# Side-chain recognition between a minibinder and a DUF6980 protein

The target, a DUF6980 domain-containing protein from the Bacteroidota/Chlorobiota group: MDFDRFKKLHDKYSASDWNNLEMSDFSEYTEAMQENKEFHDWAVKSNLEAAGFDYSNYCCITMANHIFLSYDDNGEIDHGNHDVIMHKWEDGTYGIPVQDGGGSVVKIKFCPWCGSNLKTDE

The starting design, an 87-residue minibinder: GLSEEEREELADEAVSFFEDIYRLYRKRFISRRKARRLFRLAVQKFAGDEDEEFLARALELIDDALKDDEEFRAFLREISDYLLSRQ

Predicted complex (target, then binder):
């Protein structure tokens, strides 16, 4: 799949109109997203831009995406989403929540995806 | 009515469709809200409008289906069983 076709499919599946959904196209799109980092990163960036989320202050788009997905529509941590794996506090600290019901957090100093040092007030 | 073979094909198509949506959600490519919305649209696509009782039941199961793999497989069984028994 070339990038232009991937982008067209992404726009199609970002819309709510399932009348135009072809099963083979959806499978190609999901497979390309999983197998191609450039396609994945573009799609994630596109989703964040459409949501109005400012990803420019994060070390990489993967981190930005996980922080974005940690919030509900009201900007609060989505406690109903058991797959939240990254939280950022207001002091700039990052942590991986442990879903044990006790609120445990594993604090981190480096991004697990790009390796950047997270200790900044910048 | 649909033949047994046609019902099997429809059930296989539905399962594949839900699996693709679930994979995007688990990979963090889409939010929980987006996944829920896509599940709802897929239920309506495959179940149609004529069985309001099943549609309501399936929609009640969507939040559980997104919890983990076990609940998701239980949801797939509900959808598949319905489609296979449909006249």

The site includes a hydrophobic patch (target W18, L21, M23 and F26), a helical stretch (T30, M33 and Q34), and a more polar region around H66 and D83. The binder meets it with helix 1, helix 2 and the loop between them. Every structure and binding effect here is computed, not measured. Each step alters the working design, the best sequence so far, and is compared with it.

## Step 1: F17M+R37L

F17M+R37L is predicted to make the binder bind worse. Binder F17, on helix 1, lies against target W18, L21, M23 and F26, while R37, on helix 2, hydrogen-bonds to target S16. The variant gives up both an aromatic ring and a hydrogen-bond donor, and has no reliable pose to show which matters more.

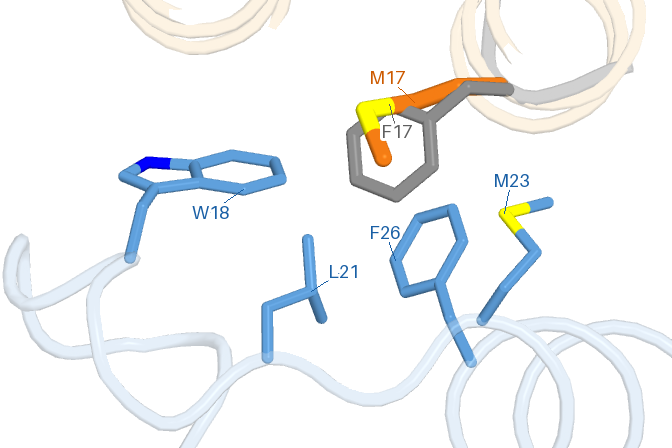
F17M overlaid on the earlier pose beside target W18, L21, M23 and F26, with the old side chain gray, the new one orange and target residues blue. These views use one predicted model apiece and draw its polar contacts as dashes; the text counts only contacts that most of the models share.

## Step 2: Q44R+K45R

The Q44R+K45R variant's predicted affinity is higher than the working design's. Neither original helix 2 residue holds a steady target contact, nor does R44. R45, however, hydrogen-bonds to the backbone of target L21, plausibly helped by arginine's reach, and binder K34 gains a bond to target S14. The substitutions are not tested separately, and both are carried forward.

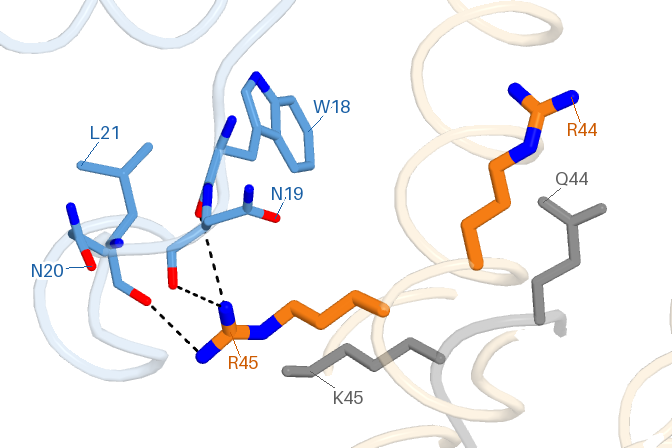
Q44R+K45R with target W18, N19, N20 and L21.

## Step 3: F17Y

With F17Y, the complex is predicted to form far less readily. Binder F17 rests on target W18, M23 and F26, and the variant cannot be placed with confidence. The added hydroxyl probably suits this nonpolar patch poorly.

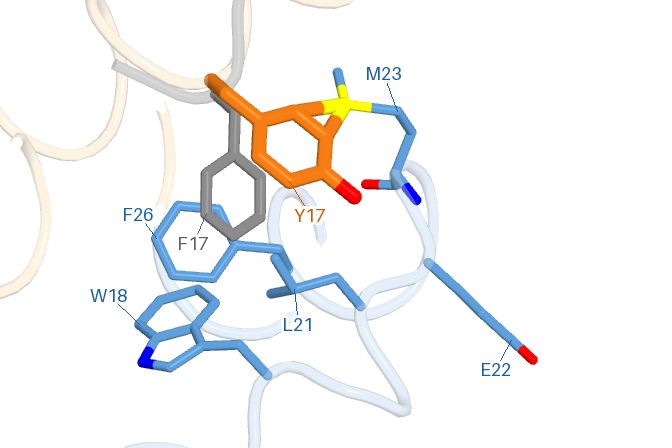
F17Y with target W18, L21, E22, M23 and F26.

## Step 4: F17Y+L41N

F17Y+L41N is a probable impairment to modelled binding. Binder L41, on helix 2, shares target W18 with F17, so both substitutions bring polar groups to the same tryptophan. The pose is uncertain, and the contacts do not explain why the loss is milder than with F17Y alone.

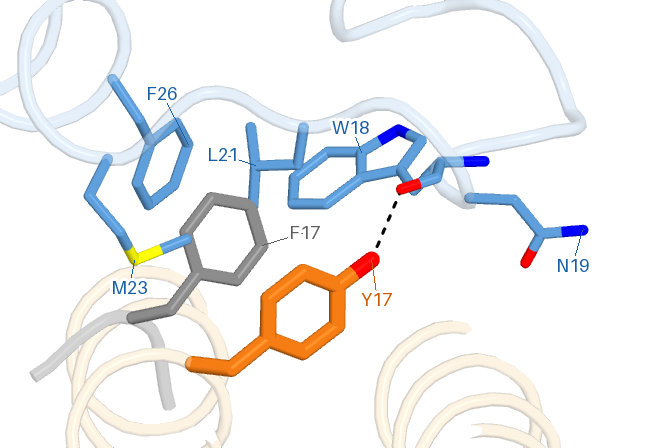
F17Y, from the paired variant, with target W18, N19, L21, M23 and F26.

## Step 5: R28E

Once R28E is in the sequence, expected affinity is far lower. Binder R28, in the loop, lies against target H66, L69, D83 and I85, and hydrogen-bonds to the D83 backbone and, through its own backbone, to N65. No dependable pose remains. Glutamate is shorter and would probably be repelled by D83.

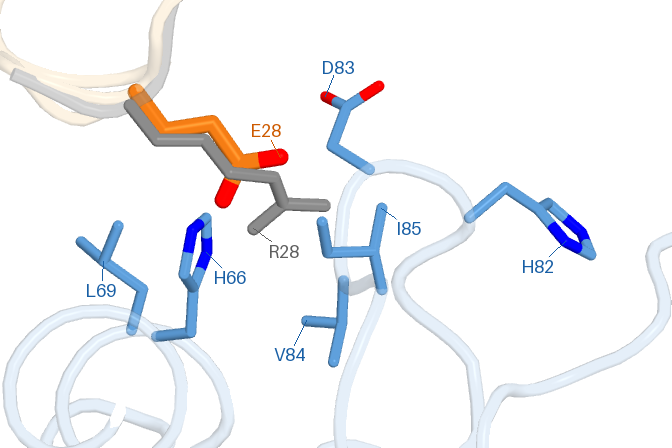
R28E with target H66, L69, D83 and I85.

## Step 6: R26V

The predicted binding call for R26V is a loss. Binder R26, on helix 1, only grazes target D83 in the working design, as does valine. Elsewhere, binder E13 gains contact with target M23, but R28 loses its bond to the D83 backbone, suggesting an indirect cost to the loop.

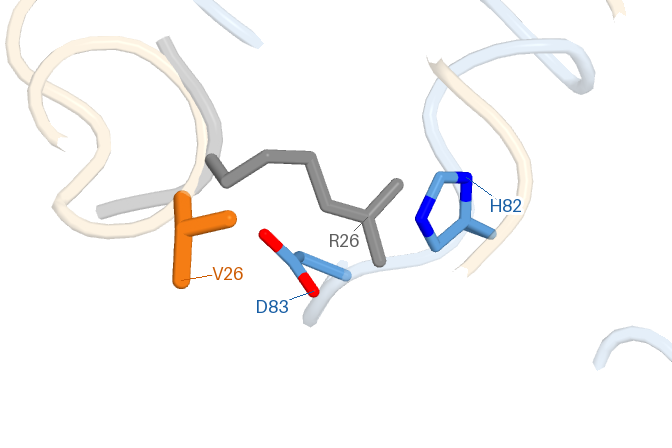
R26V with target H82 and D83.

## Step 7: F17Y+R23K

F17Y+R23K is predicted to make binding far worse. Binder R23, on helix 1, leans on target Q34, and lysine preserves its charge. The variant's placement is unresolved. Since F17Y alone suffices for a large loss, little can be inferred about R23K.

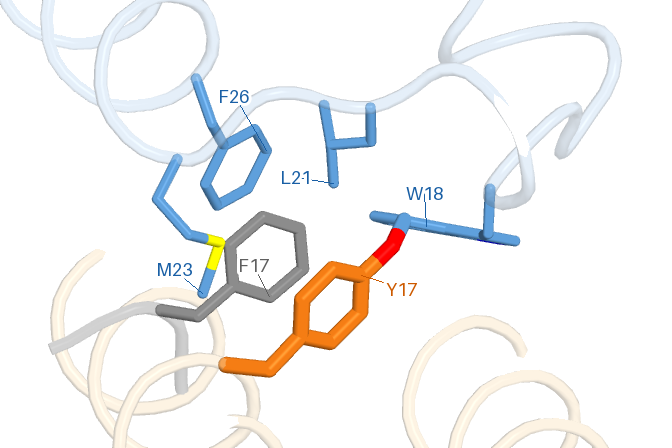
F17Y, from the variant with R23K, beside target W18, L21, M23 and F26.

## Step 8: K27N

The K27N variant's affinity appears lower in the model. Binder K27, on helix 1, lies along target Q34 and hydrogen-bonds to it, whereas the shorter asparagine scarcely reaches it. Binder Y25 gains packing on target D83, but K34 loses its bond to target S14. Side-chain length seems to matter here.

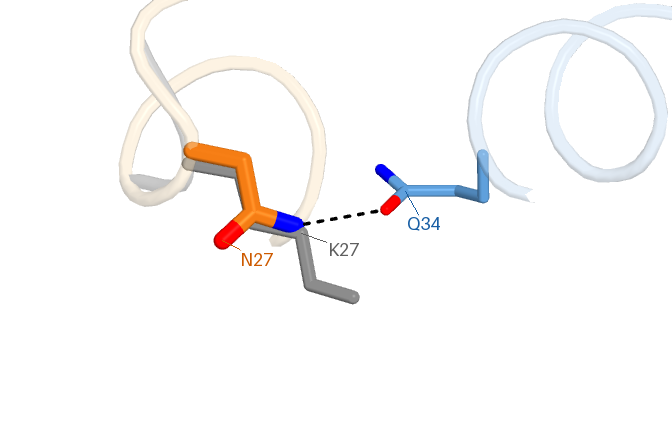
K27N with target Q34.

## Step 9: K27D+R45W

With K27D+R45W, the complex is expected to form far less readily. The substitutions remove the binder side chains that hydrogen-bond to target Q34 and the L21 backbone, leaving a short acid and a bulky ring. The model finds no convincing arrangement, and either change could be responsible.

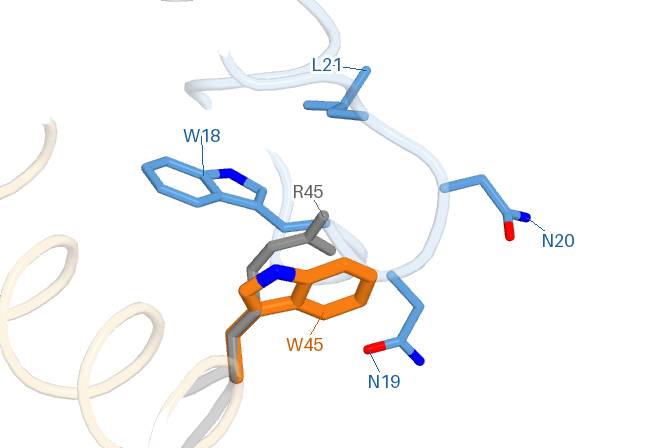
R45W overlaid on the earlier pose beside target W18, N19, N20 and L21.

## Step 10: L38I

L38I is a probable large impairment to predicted binding. Binder L38, on helix 2, sits against target W18. Isoleucine is equally large and nonpolar but branches next to the backbone, so shape is the likely difficulty, although no reliable pose confirms this.

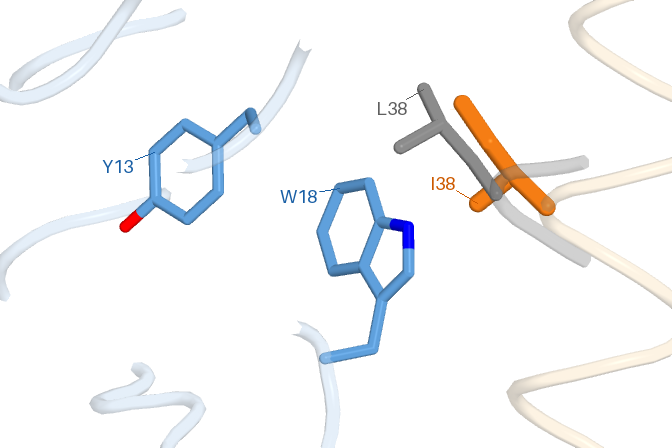
L38I with target Y13 and W18.

## Step 11: K34I+R45Q

With K34I+R45Q in place, predicted affinity is lower. Binder K34, on helix 2, hydrogen-bonds to target S14 and N47, which an isoleucine side chain cannot do. Glutamine may fall short of the target L21 backbone that R45 reaches. The pose is doubtful, and the two effects cannot be separated.

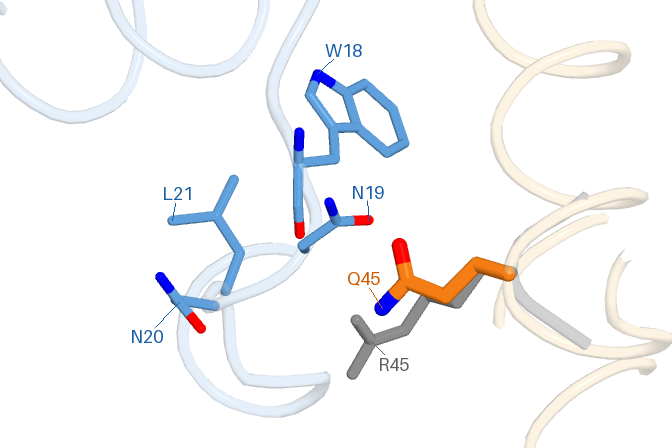
R45Q overlaid on the earlier pose beside target W18, N19, N20 and L21.

## Step 12: R28Y+R45Y

The computed binding call for R28Y+R45Y is a large loss. Rigid, neutral rings replace the flexible binder arginines that bond to the backbones of target D83 and L21. No trustworthy pose emerges, possibly because tyrosine cannot reproduce that geometry at one or both positions.

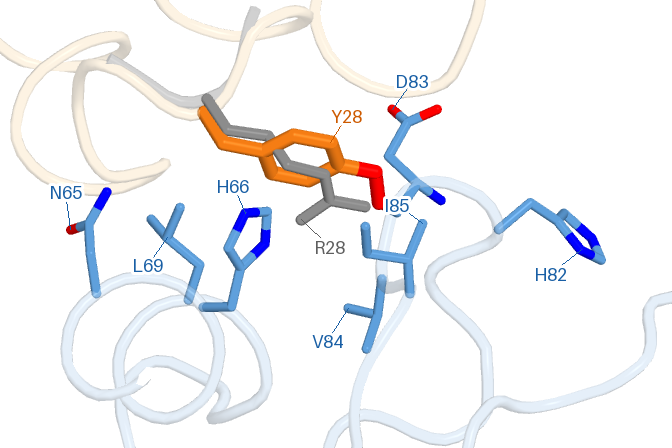
R28Y with target N65, H66, L69, D83 and I85.

## Step 13: F17S+R33H

F17S+R33H is expected to make the binder bind far worse. Serine removes the ring that covers target W18, M23 and F26, while binder R33, on helix 2, only brushes target D73. Lost hydrophobic packing is the likelier cause, but the variant has no secure pose and neither change is isolated.

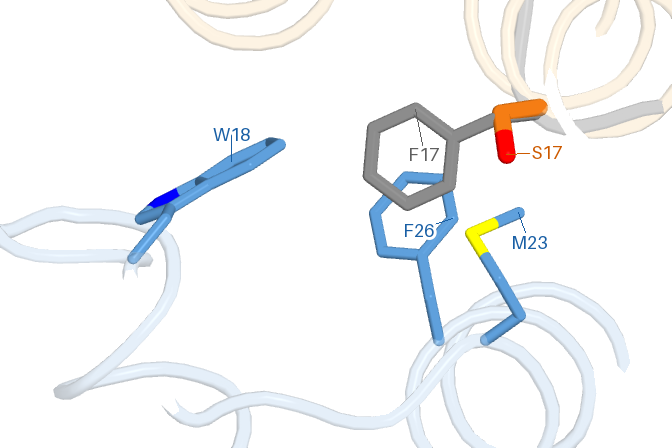
F17S overlaid on the earlier pose beside target W18, M23 and F26.

## Step 14: Y25S+F29Q

The Y25S+F29Q variant's modelled affinity is far lower than the working design's. Binder Y25, on helix 1, makes only glancing contact with target N81 and D83, while F29, in the loop, nestles against target M33, Q34 and H40. The variant's placement is uncertain, and losing both rings leaves their shares unknown.

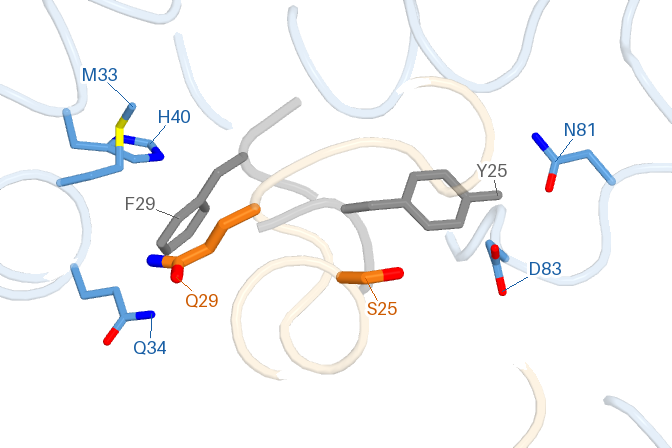
Y25S+F29Q with target M33, Q34, H40, N81 and D83.

## Step 15: L38M

With L38M, the complex is predicted to form far more readily. Methionine keeps leucine's contact with target W18 and also reaches F26. Binder L24, K34 and A42 gain packing on target M33, N47 and W18, respectively. An unbranched, flexible chain apparently fits where leucine fits less well and isoleucine poorly, letting both helices settle closer. L38M is carried forward.

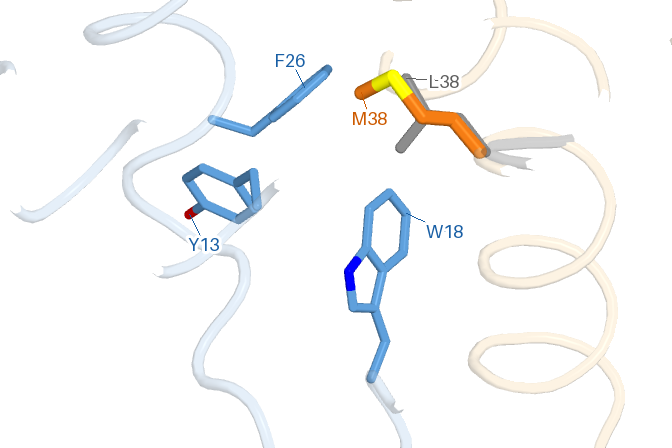
L38M with target Y13, W18 and F26.

## Step 16: R28K+L41R

R28K+L41R is a probable large impairment to computed binding. Binder K28 retains arginine's hydrogen bonds and its salt bridge to target D83, but loses I85. R41 still touches target W18, adding S16 and a bond to the A15 backbone.

Binder F17 gains target L21, yet L24 leaves target M33, and both A42's packing on W18 and R45's bond to its backbone disappear. The new contacts seem not to repay this loosening, which either substitution could cause.

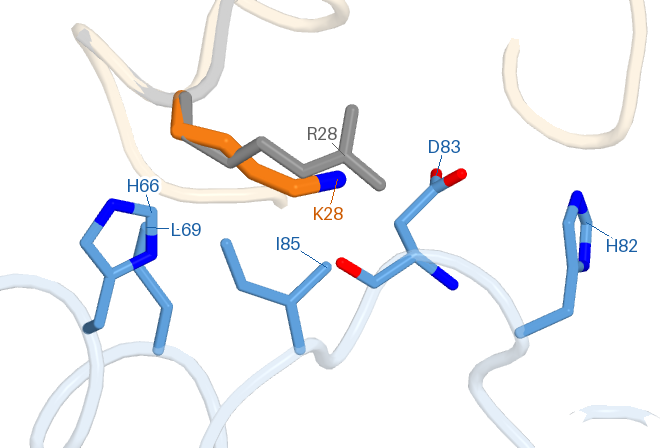
R28K with target H66, L69, H82, D83 and I85.

## Step 17: F17Y

Once F17Y joins the M38 working design, predicted affinity is far lower. Phenylalanine's packing on target W18, M23 and F26 again gives way to an uncertain pose. The improved fit nearby does not appear to make the hydroxyl acceptable.

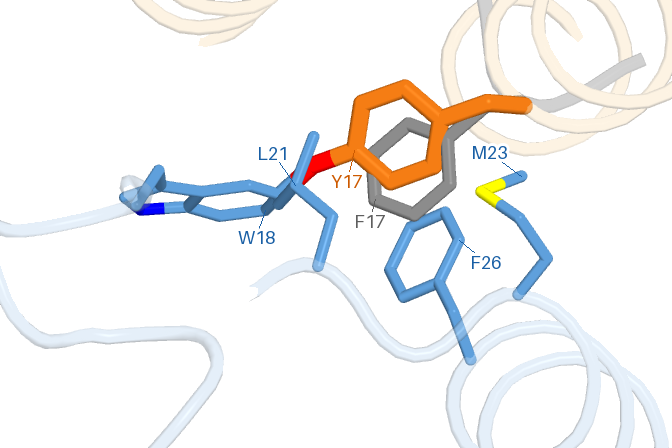
F17Y in the M38 background with target W18, L21, M23 and F26.

## Step 18: F17Y+L41N

The predicted call for F17Y+L41N in this background is a large loss. Binder Y17 keeps target M23 and F26 but exchanges W18 for L21, and N41 leaves W18 to bond with the S16 backbone. Binder A42's packing on W18 and R45's bond to its backbone also go, as does K34's packing on target N47, though R45 gains packing on L21. The pattern suggests that releasing the tryptophan is costly.

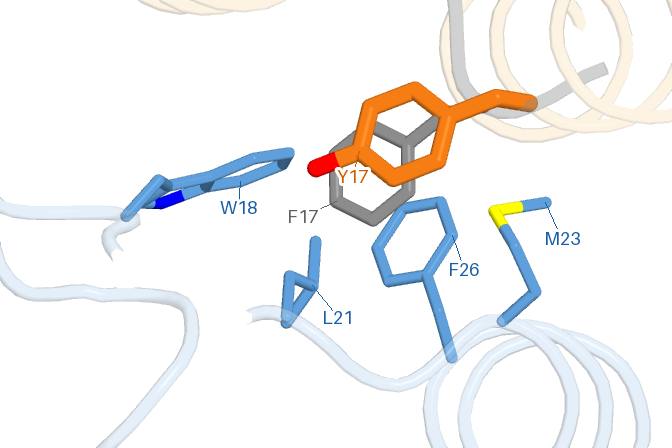
F17Y, from the variant with L41N and M38, beside target W18, L21, M23 and F26.

## Step 19: F29K

F29K is predicted to make binding far worse. The binder's ring against target M33, Q34 and H40 becomes a flexible, charged chain, and the model cannot settle on a pose. Together with step 14, this suggests that the spot prefers a broad nonpolar surface.

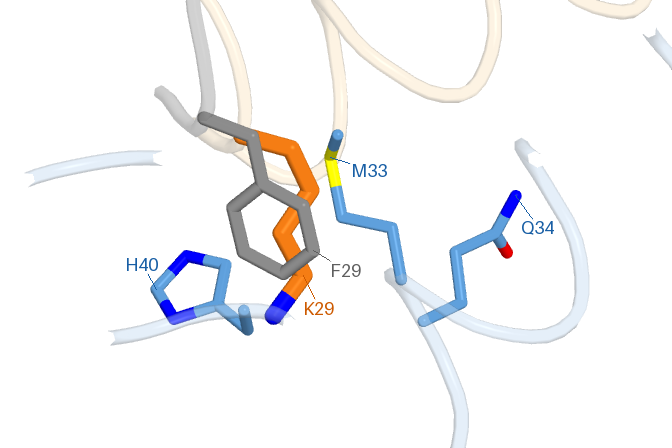
F29K with target M33, Q34 and H40.

## What the target asks of a binder

The best design carries L38M+Q44R+K45R and is predicted, with a confidently modelled interface, to bind far better than the start: GLSEEEREELADEAVSFFEDIYRLYRKRFISRRKARRMFRLAVRRFAGDEDEEFLARALELIDDALKDDEEFRAFLREISDYLLSRQ

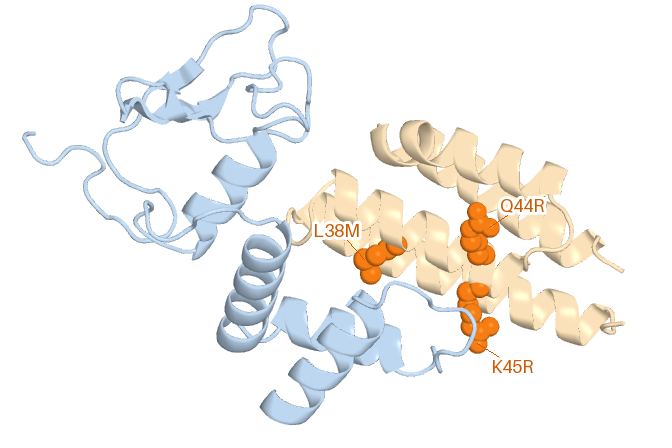
The whole final complex, with the target pale blue, the binder pale orange and side chains that differ from the start as orange spheres.

The predictions favor close nonpolar packing around target W18 and F26: phenylalanine at binder position 17, methionine at 38, and L41 and A42 alongside, though L41 is only ever changed in pairs. Binder L24 and F29 extend the packing to target M33.

Around this core, they favor long, positively charged side chains. Binder R28 lies among target H66, L69 and I85 and pairs with D83, as does R26, while K27 reaches target Q34. Binder R45, bonded to the W18 and L21 backbones, and K34, at target N47, are supported only by paired substitutions.

The predictions disfavor a hydroxyl at binder position 17, isoleucine at 38, an acid at 28, lysine at 29, and shorter side chains at 26 or 27. Even conservative substitutions call for care, since at position 38 the shape of a hydrophobic side chain separates a large predicted gain from a large predicted loss.